Scientist: How does a nanobody grip a surface that mixes acidic, basic and greasy side chains? That is the problem posed by this site on RelE, the mRNA-cleaving toxin of the RelBE system from Bacteroidota.

The target is MSFEIFTIPPFDKQLKALSKMYSSIKRDYDELLTELETDPLIGVAIGNQCRKLRMKISSKNKGKSGGGRVIAYVAISKNSVYLLAIYDKSEKETVSEKEISALLKFIED

The starting nanobody, numbered sequentially rather than by an antibody scheme, is QVQLQESGGGLVQPGGSLRLSCAASGSISSFNEMGWYRQPPGKQREWVATILQDGVTLYADSVKGRFAISRDNAKNTVYLQMNDLKPEDTAVYYCNARRGISYSWGQGTQVTVSS

A model of the two together, with the target as the first chain:
């Protein structure tokens, strides 16, 4: 049974910002979507049904640390994944519980 | 399965303009994204532009400032306005759409930029 992947407006803004910084972002994002198609539970659980996923940033220098991170809310019972945030790890370590709570409000209605 | 049909390709001189259209067989307001890719002669297909469901647009560096993606939900059509065309823009242009994890692709339309 397949599942759906949704995004929320804050995620879309972050995706646009990354695409302006790194030429590979759309390709890297598409590869992540393909990964989620096969396993919506990739990454590390971080509470509130959310997971933190790694995404490469192919146009970034390979000798540099980090890549992208994606925060996803996984509603298994609804066969749905919501992508909440996407960011460059070198610019942001993680997303706080308070931030996650605010992002989840975009889904509730 | 939604069907996509591109049109508007053709032969144009450098510096010219073309507008590509991608007509969908169903409502495009339900797609998470729609976009344009191109395959230059002898090269791999490459991304050109994307319009997200909320209207956010993304562009490849090679086309920023020259190409504009837009949509008309009433006509179930996505457009690619291509200005200041260059020989390197010569390619078959493909429209695509994603809903959930499913991608649909058009058959492509040829754009040739030659003097």
């Amino acid at each position: 049974m397949s599942f759906e992947i949704f995004t929320i407006p804050p995620f879309d803004k972050q995706l646009k910002a990354l695409s302006k910084m790194y030429s590979s972002i759309k390709r890297d994002y598409d590869e992540l979507l393909t990964e989620l198609e096969t396993d919506p539970l990739i990454g590390v659980a971080i509470g509130n049904q959310c997971r933190k996923l790694r995404m490469k940033i192919s146009s970034k220098n390979k000798g540099k640390s980090g890549g992208g991170r994606v925060i996803a809310y996984v509603a298994i019972s609804k066969n749905s994944v919501y992508l909440l945030a996407i960011y460059d790890k070198s610019e942001k370590e993680t997303v706080s519980e308070k931030e996650i709570s605010a992002l989840l409000k975009f889904i509730e209605d | 399965q939604v069907q996509l049909q591109e049109s508007g390709g053709g032969l144009v001189q450098p510096g010219g303009s073309l507008r590509l259209s991608c007509a969908a067989s169903g409502s495009i307001s339900s797609f998470n994204e729609m976009g344009w890719y191109r395959q230059p002669p002898g090269k791999q297909r490459e991304w050109v532009a994307t319009i997200l469901q909320d209207g956010v647009t993304l562009y490849a560096d090679s086309v920023k400032g020259r190409f504009a993606i837009s949509r008309d939900n009433a006509k179930n059509t996505v457009y690619l306005q291509m200005n200041d065309l260059k020989p390197e823009d010569t390619a078959v242009y493909y429209c695509n759409a994603r809903r959930g994890i499913s991608y649909s692709w058009g058959q492509g339309t040829q754009v040739t930029v030659s003097s």

Colleague: Every structure and outcome here is computed, not measured.

Scientist: Take G100S+I101L, in the binder's CDR3. Gly100 grazes target Glu4 and Ile5, while Ile101 rests on Ser2, Ile5 and Glu37.

Colleague: Predicted affinity rises, and this becomes the working design. Ser100 hydrogen-bonds to the backbone of target Phe3 and Ile5, while Leu101 reaches Leu33. Either the polar anchoring or the hydrophobic packing could be responsible.

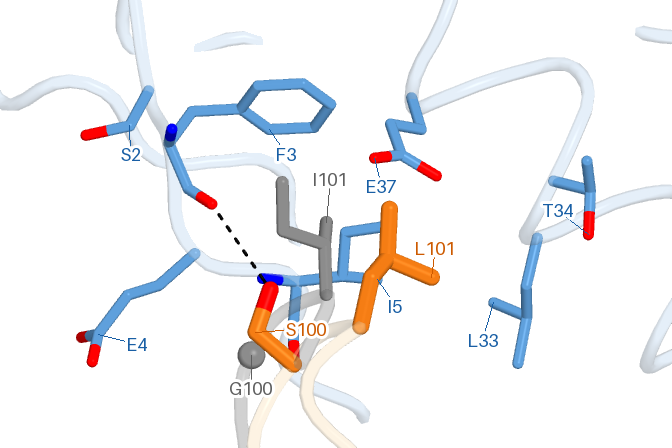
G100S+I101L near target Phe3, Ile5 and Leu33, with old side chains gray, new ones orange and target residues blue. These views use one predicted model apiece and draw its polar contacts as dashes; only those that persist from model to model count as bonds in the text.

Scientist: What about L58V+Y103F? Leu58 lies against the target's helical Leu15 and Lys16, and Tyr103 skims Asp30.

Colleague: The pair is expected to hurt badly, and no reliable pose emerges. Shorter valine may miss the helix, or the lost hydroxyl may matter.

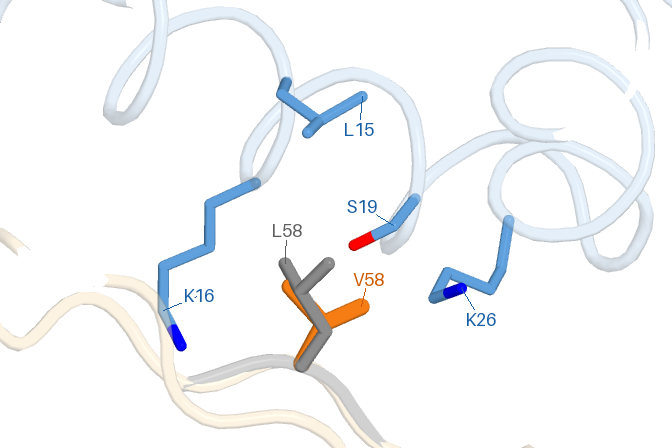
L58V, laid onto the earlier pose, near target Leu15 and Lys16.

Scientist: And S100L+L101I? Ser100 bonds to the target backbone, and Leu101 touches Ile5, Leu33 and Glu37.

Colleague: It comes out far behind in the prediction. Ile101 keeps those partners, but Leu100 has no hydroxyl and merely leans on Glu4. Losing the backbone bonds is the likelier cost, even though binder Tyr103 gains hydrogen bonds.

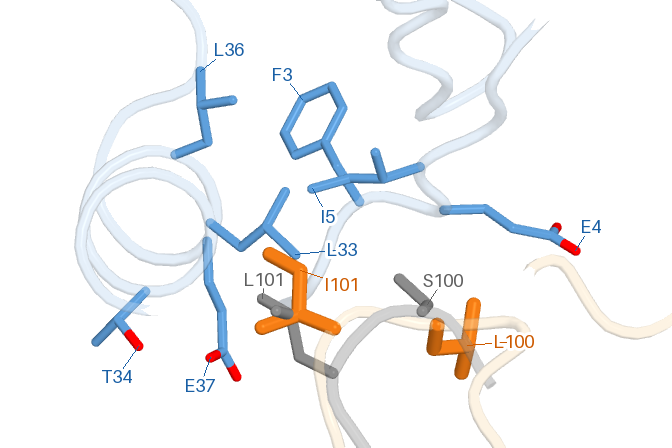
S100L+L101I beside target Phe3, Glu4, Ile5 and Leu33.

Scientist: L52A+S100W changes the same serine, plus CDR2's Leu52, which sits against target Asp12.

Colleague: Predicted affinity falls steeply, with the binding geometry uncertain. Alanine could leave a gap, and tryptophan could crowd the target's strand.

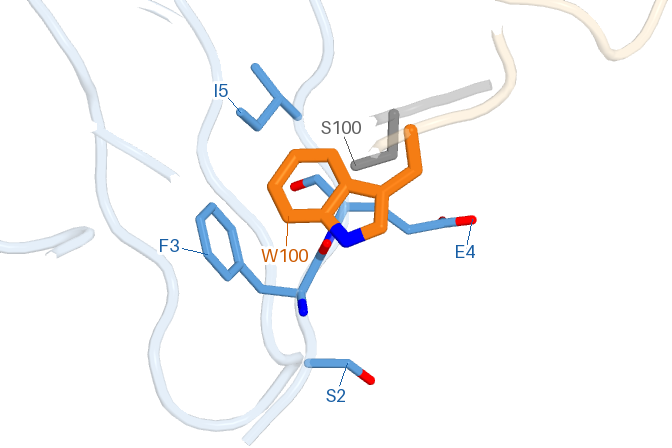
S100W, laid onto the earlier pose, near target Phe3, Glu4 and Ile5.

Scientist: How about T50V+S100E? Thr50 contacts target Lys26, and Ser100 lies alongside Glu4.

Colleague: That is predicted to be strongly deleterious, without a trustworthy pose. Glu100 might repel Glu4, although valine also removes a hydroxyl near the lysine.

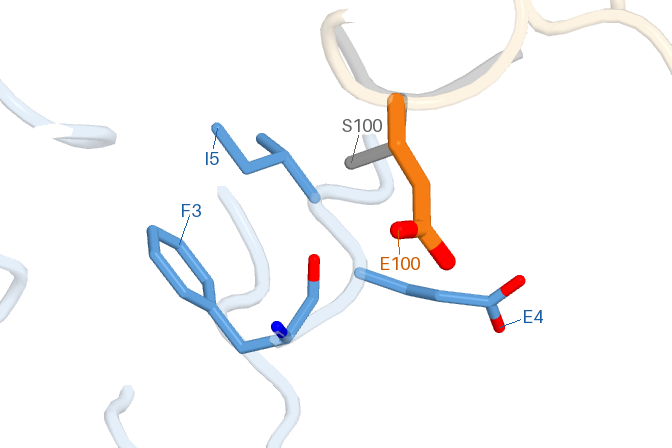
S100E, laid onto the earlier pose, beside target Glu4 and Ile5.

Scientist: Consider R99K+Y103Q. Arg99 forms a salt bridge with target Glu4, and Tyr103 brushes Asp30.

Colleague: This falls far behind in the prediction, and its placement is unresolved. Lysine preserves the charge, so I suspect the missing aromatic ring, though neither substitution is isolated.

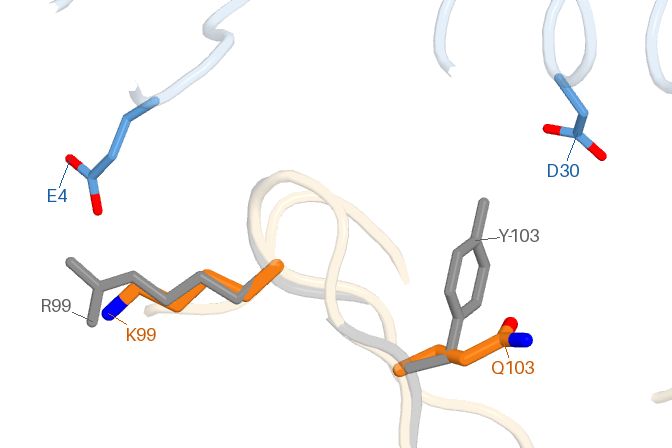
R99K+Y103Q, laid onto the earlier pose, near target Glu4 and Asp30.

Scientist: Then S30R+L101R? Ser30 in CDR1 has no stable partner, while Leu101 covers target Ile5, Leu33 and Glu37.

Colleague: It is expected to hurt. Arg30 finds no steady contact, and Arg101 pairs with Glu37 but abandons Ile5 and Leu33. An exposed salt bridge apparently cannot replace that packing.

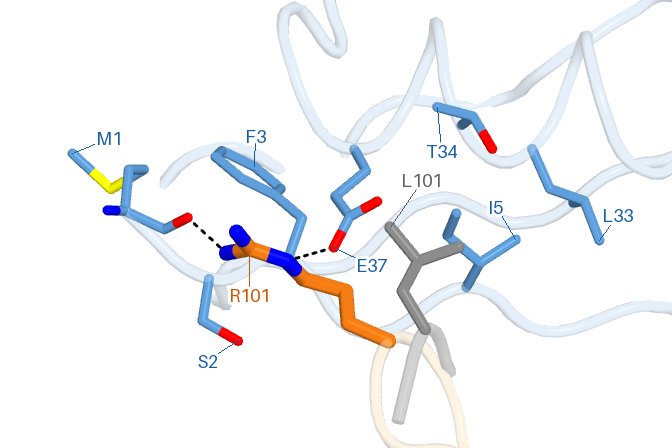
L101R among target Ser2, Ile5, Leu33 and Glu37.

Scientist: What of T57E+R99H? Thr57 hydrogen-bonds to target Lys16, partly through its backbone, and Arg99 pairs with Glu4.

Colleague: The pair is predicted to be neutral and is not kept. Glu57 hardly reaches Lys16, while His99 hydrogen-bonds to Glu4. The contacts look thinner, so they don't explain the tie.

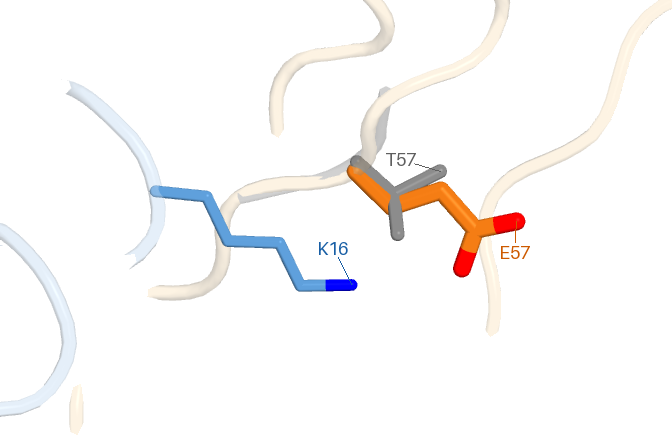
T57E beside target Lys16.

Scientist: Next is V56T+R98K. Val56 touches target Asp12 and Lys16, and Arg98 lies on Leu33.

Colleague: Predicted affinity drops sharply, and no dependable pose remains. Both substitutions look conservative, but threonine adds polarity and lysine lacks arginine's broad, flat tip. Either might disturb packing.

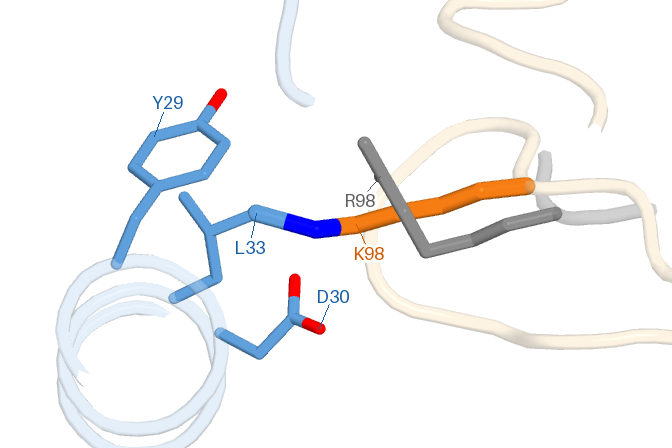
R98K near target Tyr29, Asp30 and Leu33.

Scientist: And T57Y+R99H, again replacing the partners of target Lys16 and Glu4?

Colleague: It comes out behind in the prediction. His99 bonds to Glu4 as before, and Tyr57 only grazes Lys16. The sole difference from the neutral pair is tyrosine instead of glutamate, which may at least offer Lys16 a distant attraction.

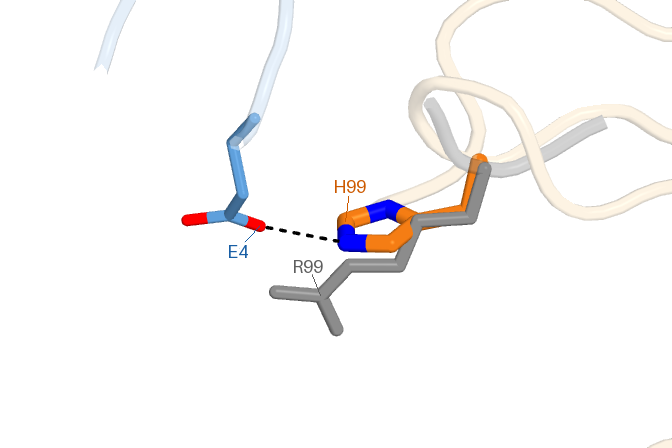
R99H beside target Glu4.

Scientist: Now L52F+D54S. Both CDR2 residues touch target Asp12, with Asp54 bringing a like charge close.

Colleague: This is predicted to be beneficial, and both substitutions enter the working design. Phe52 spreads across Asp12, Leu15 and Tyr29, while Ser54 meets Pro9 and hydrogen-bonds to Asp12. Broader packing and relief of repulsion plausibly outweigh Leu101 slipping off Ile5.

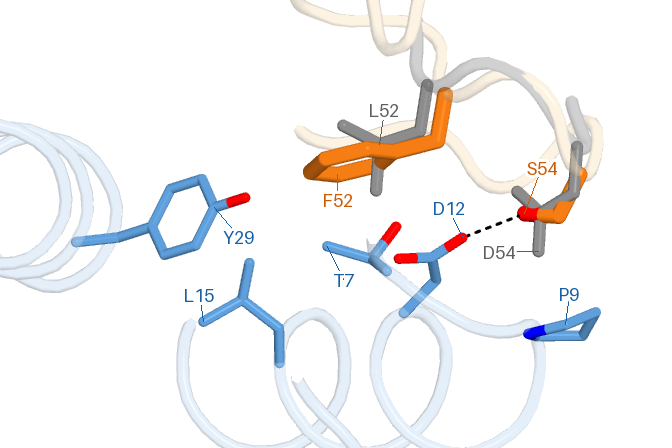
L52F+D54S among target Pro9, Asp12, Leu15 and Tyr29.

Scientist: What about Q53R+R99K? Gln53 has no consistent contact, and Arg99 makes the bridge to target Glu4.

Colleague: It comes out ahead in the prediction and is carried forward. Lys99 keeps the bridge and adds a backbone-to-backbone hydrogen bond with Ile5. Arg53 just skims Phe6 and Thr7, but binder Asn32 now engages Ile5, Phe6 and Thr7. The loops seem to settle against this strand, although Phe52 leaves Tyr29 and Ser100 leaves Glu4.

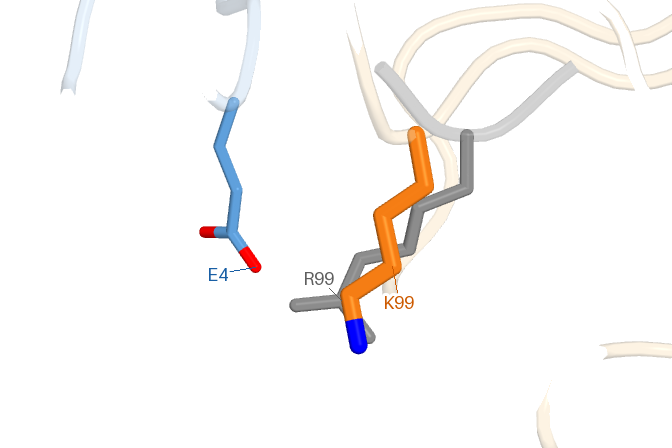
R99K beside target Glu4.

Scientist: Take S54R+Y103R. Ser54 bonds to target Asp12, and Tyr103 now bonds to Lys26 and Asp30.

Colleague: Predicted affinity falls. The arginines form salt bridges with Asp12 and Asp30, but Arg103 approaches the positive Lys26, and binder Asn32 loses its strand contacts. Those costs may exceed the gains.

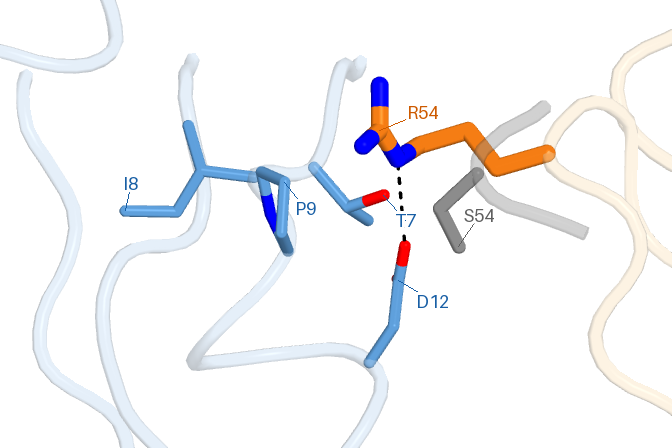
S54R near target Pro9 and Asp12.

Scientist: And F52P+R98F? Phe52 covers target Asp12 and Leu15. Arg98, near Lys26, touches Ile5 and Leu33 and pairs with Asp30.

Colleague: That is expected to hurt greatly, and the pose is in doubt. Proline may distort CDR2, and phenylalanine cannot make the salt bridge.

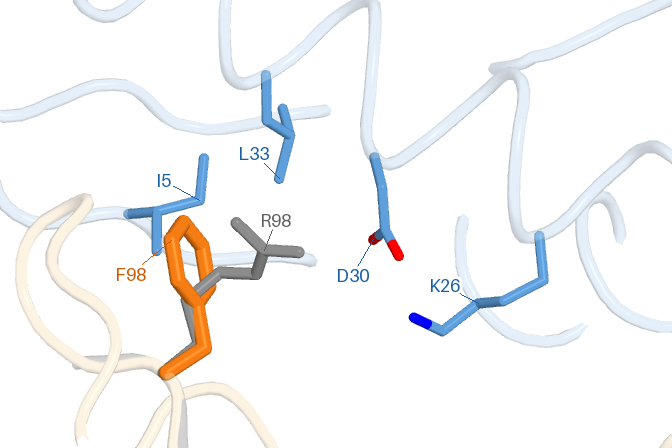
R98F, laid onto the earlier pose, among target Ile5, Lys26, Asp30 and Leu33.

Scientist: R98L+L101F changes that arginine too. Leu101 now nestles among target Phe3, Ile5, Leu33, Leu36 and Glu37, with a backbone bond to Phe3.

Colleague: It lands far behind in the prediction, with no convincing arrangement. Leu98 gives up the charge that suits Asp30, and Phe101 may be too bulky.

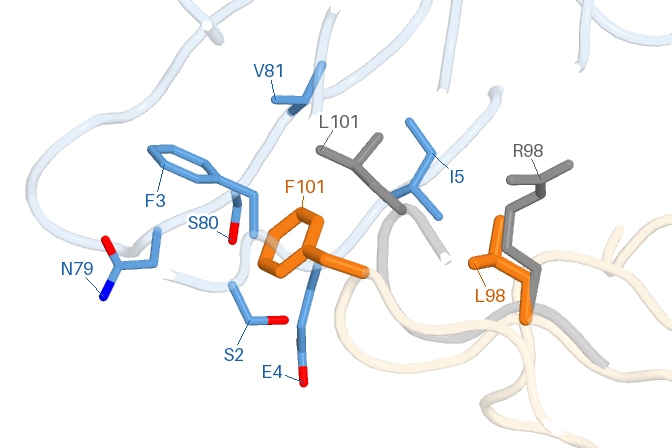
R98L+L101F, laid onto the earlier pose, near target Phe3, Glu4 and Ile5.

Scientist: How about R53I+L101T? Arg53 brushes target Phe6 and Thr7, and Leu101 fills that hydrophobic patch.

Colleague: Predicted affinity is essentially unchanged, so the working design stands. Ile53 has no steady partner. Thr101 covers less but keeps Ile5 and hydrogen-bonds to Glu37, while binder Glu33 and Phe52 pick up Tyr29, which may compensate.

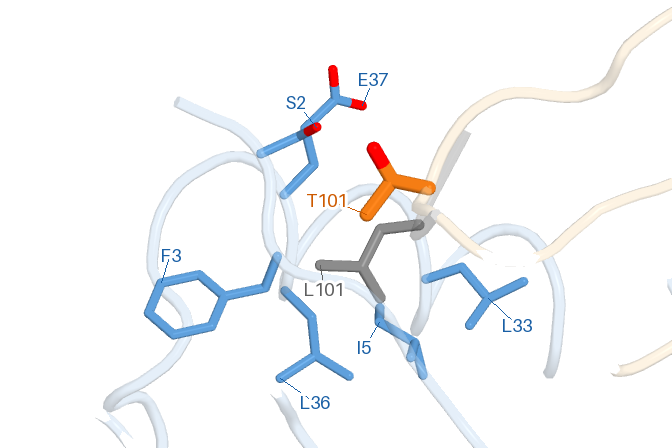
L101T near target Ile5, Leu33 and Glu37.

Scientist: Then R53Q+V56I? Arg53 has that light strand contact, and Val56 rests on target Asp12 and Lys16.

Colleague: This is predicted to be deleterious. Ile56 adds Lys13, but Gln53 makes no lasting contact and binder Asn32 comes off the strand. Position 53 may influence how Asn32 sits, though the round with isoleucine suggests charge is not essential there.

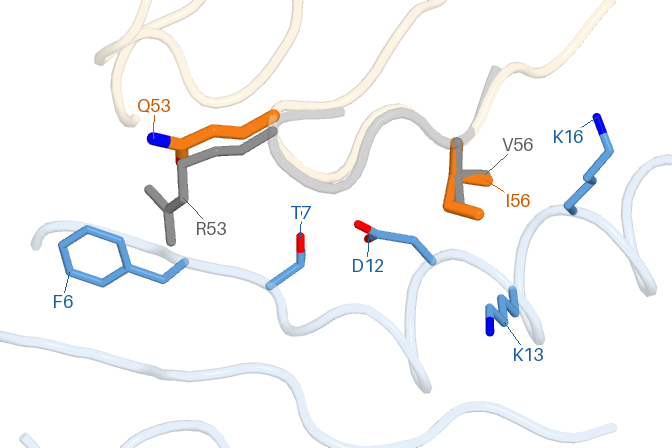
R53Q+V56I near target Phe6, Thr7, Asp12, Lys13 and Lys16.

Scientist: What of T50W+F52Q? Thr50 meets target Lys26, and Phe52 spans Asp12 and Leu15.

Colleague: Predicted affinity plunges. Trp50 still touches Lys26, while Gln52 bonds to Asp12 but loses Leu15, and binder Asn32 loses its hydrogen bonds to Thr7. Lost hydrophobic cover or tryptophan's bulk could be the cause.

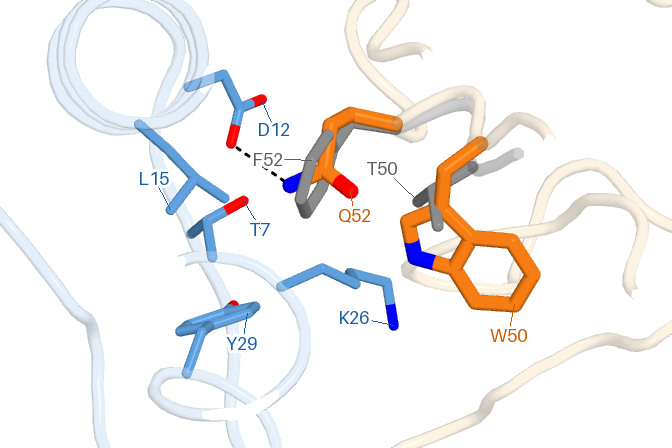
T50W+F52Q near target Asp12, Leu15 and Lys26.

Scientist: And V56I+S102R? Val56 contacts target Asp12 and Lys16, and Ser102 scarcely reaches Glu37.

Colleague: It is predicted to be neutral and is not kept. Ile56 adds Lys13 and Arg102 pairs with Glu37, apparently to little effect. That points toward R53Q as the cost in the earlier V56I round.

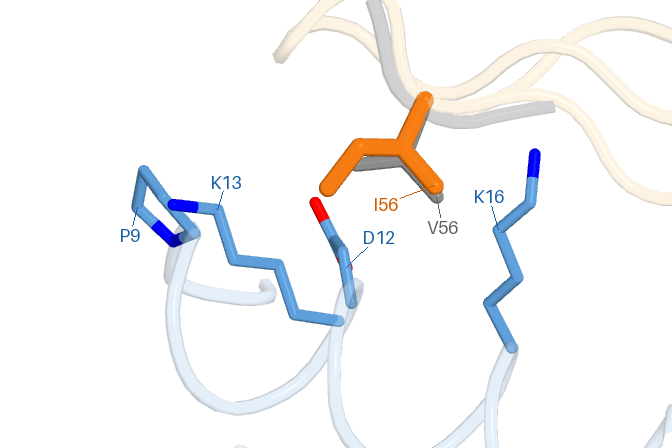
V56I near target Asp12, Lys13 and Lys16.

Scientist: Which design is best overall?

Colleague: The one carrying L52F+Q53R+D54S+R99K+G100S+I101L. It comes out far ahead of the start in the prediction, with a confidently modelled interface.

Its sequence is QVQLQESGGGLVQPGGSLRLSCAASGSISSFNEMGWYRQPPGKQREWVATIFRSGVTLYADSVKGRFAISRDNAKNTVYLQMNDLKPEDTAVYYCNARKSLSYSWGQGTQVTVSS

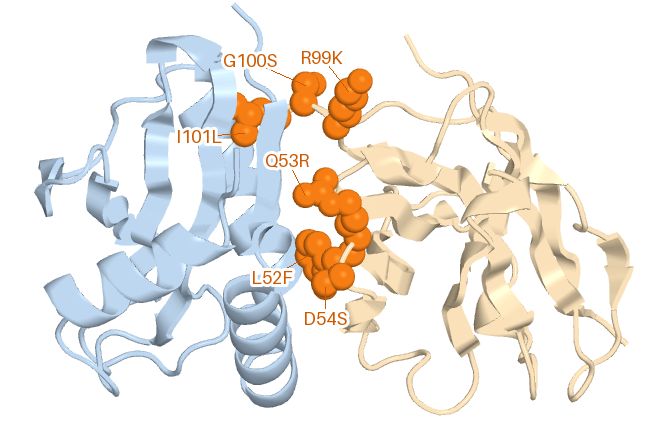
The final complex, with the target pale blue, the binder pale orange and changed side chains as orange spheres.

Scientist: So what does this target want from a binder?

Colleague: The predictions favor backbone hydrogen bonds along its N-terminal segment, from binder Asn32, Lys99 and Leu101, with a small serine at 100. They favor hydrophobic cover on the helices: Phe52 and Leu58 over target Leu15, and Leu101 by Leu33 and Leu36, although threonine at 101 appears tolerable.

Polar groups do best when matched: binder Lys99 to target Glu4, Arg98 to Asp30, neutral Ser54 to Asp12, and Tyr37 and Tyr103 to both Lys26 and Asp30. Because the substitutions come in pairs, individual roles remain inferences. Still, the predictions argue against bulk or acid at 100, replacing Arg98 or Tyr103, stripping hydrophobic surface from 52 or 58, and adding salt bridges at the expense of packing.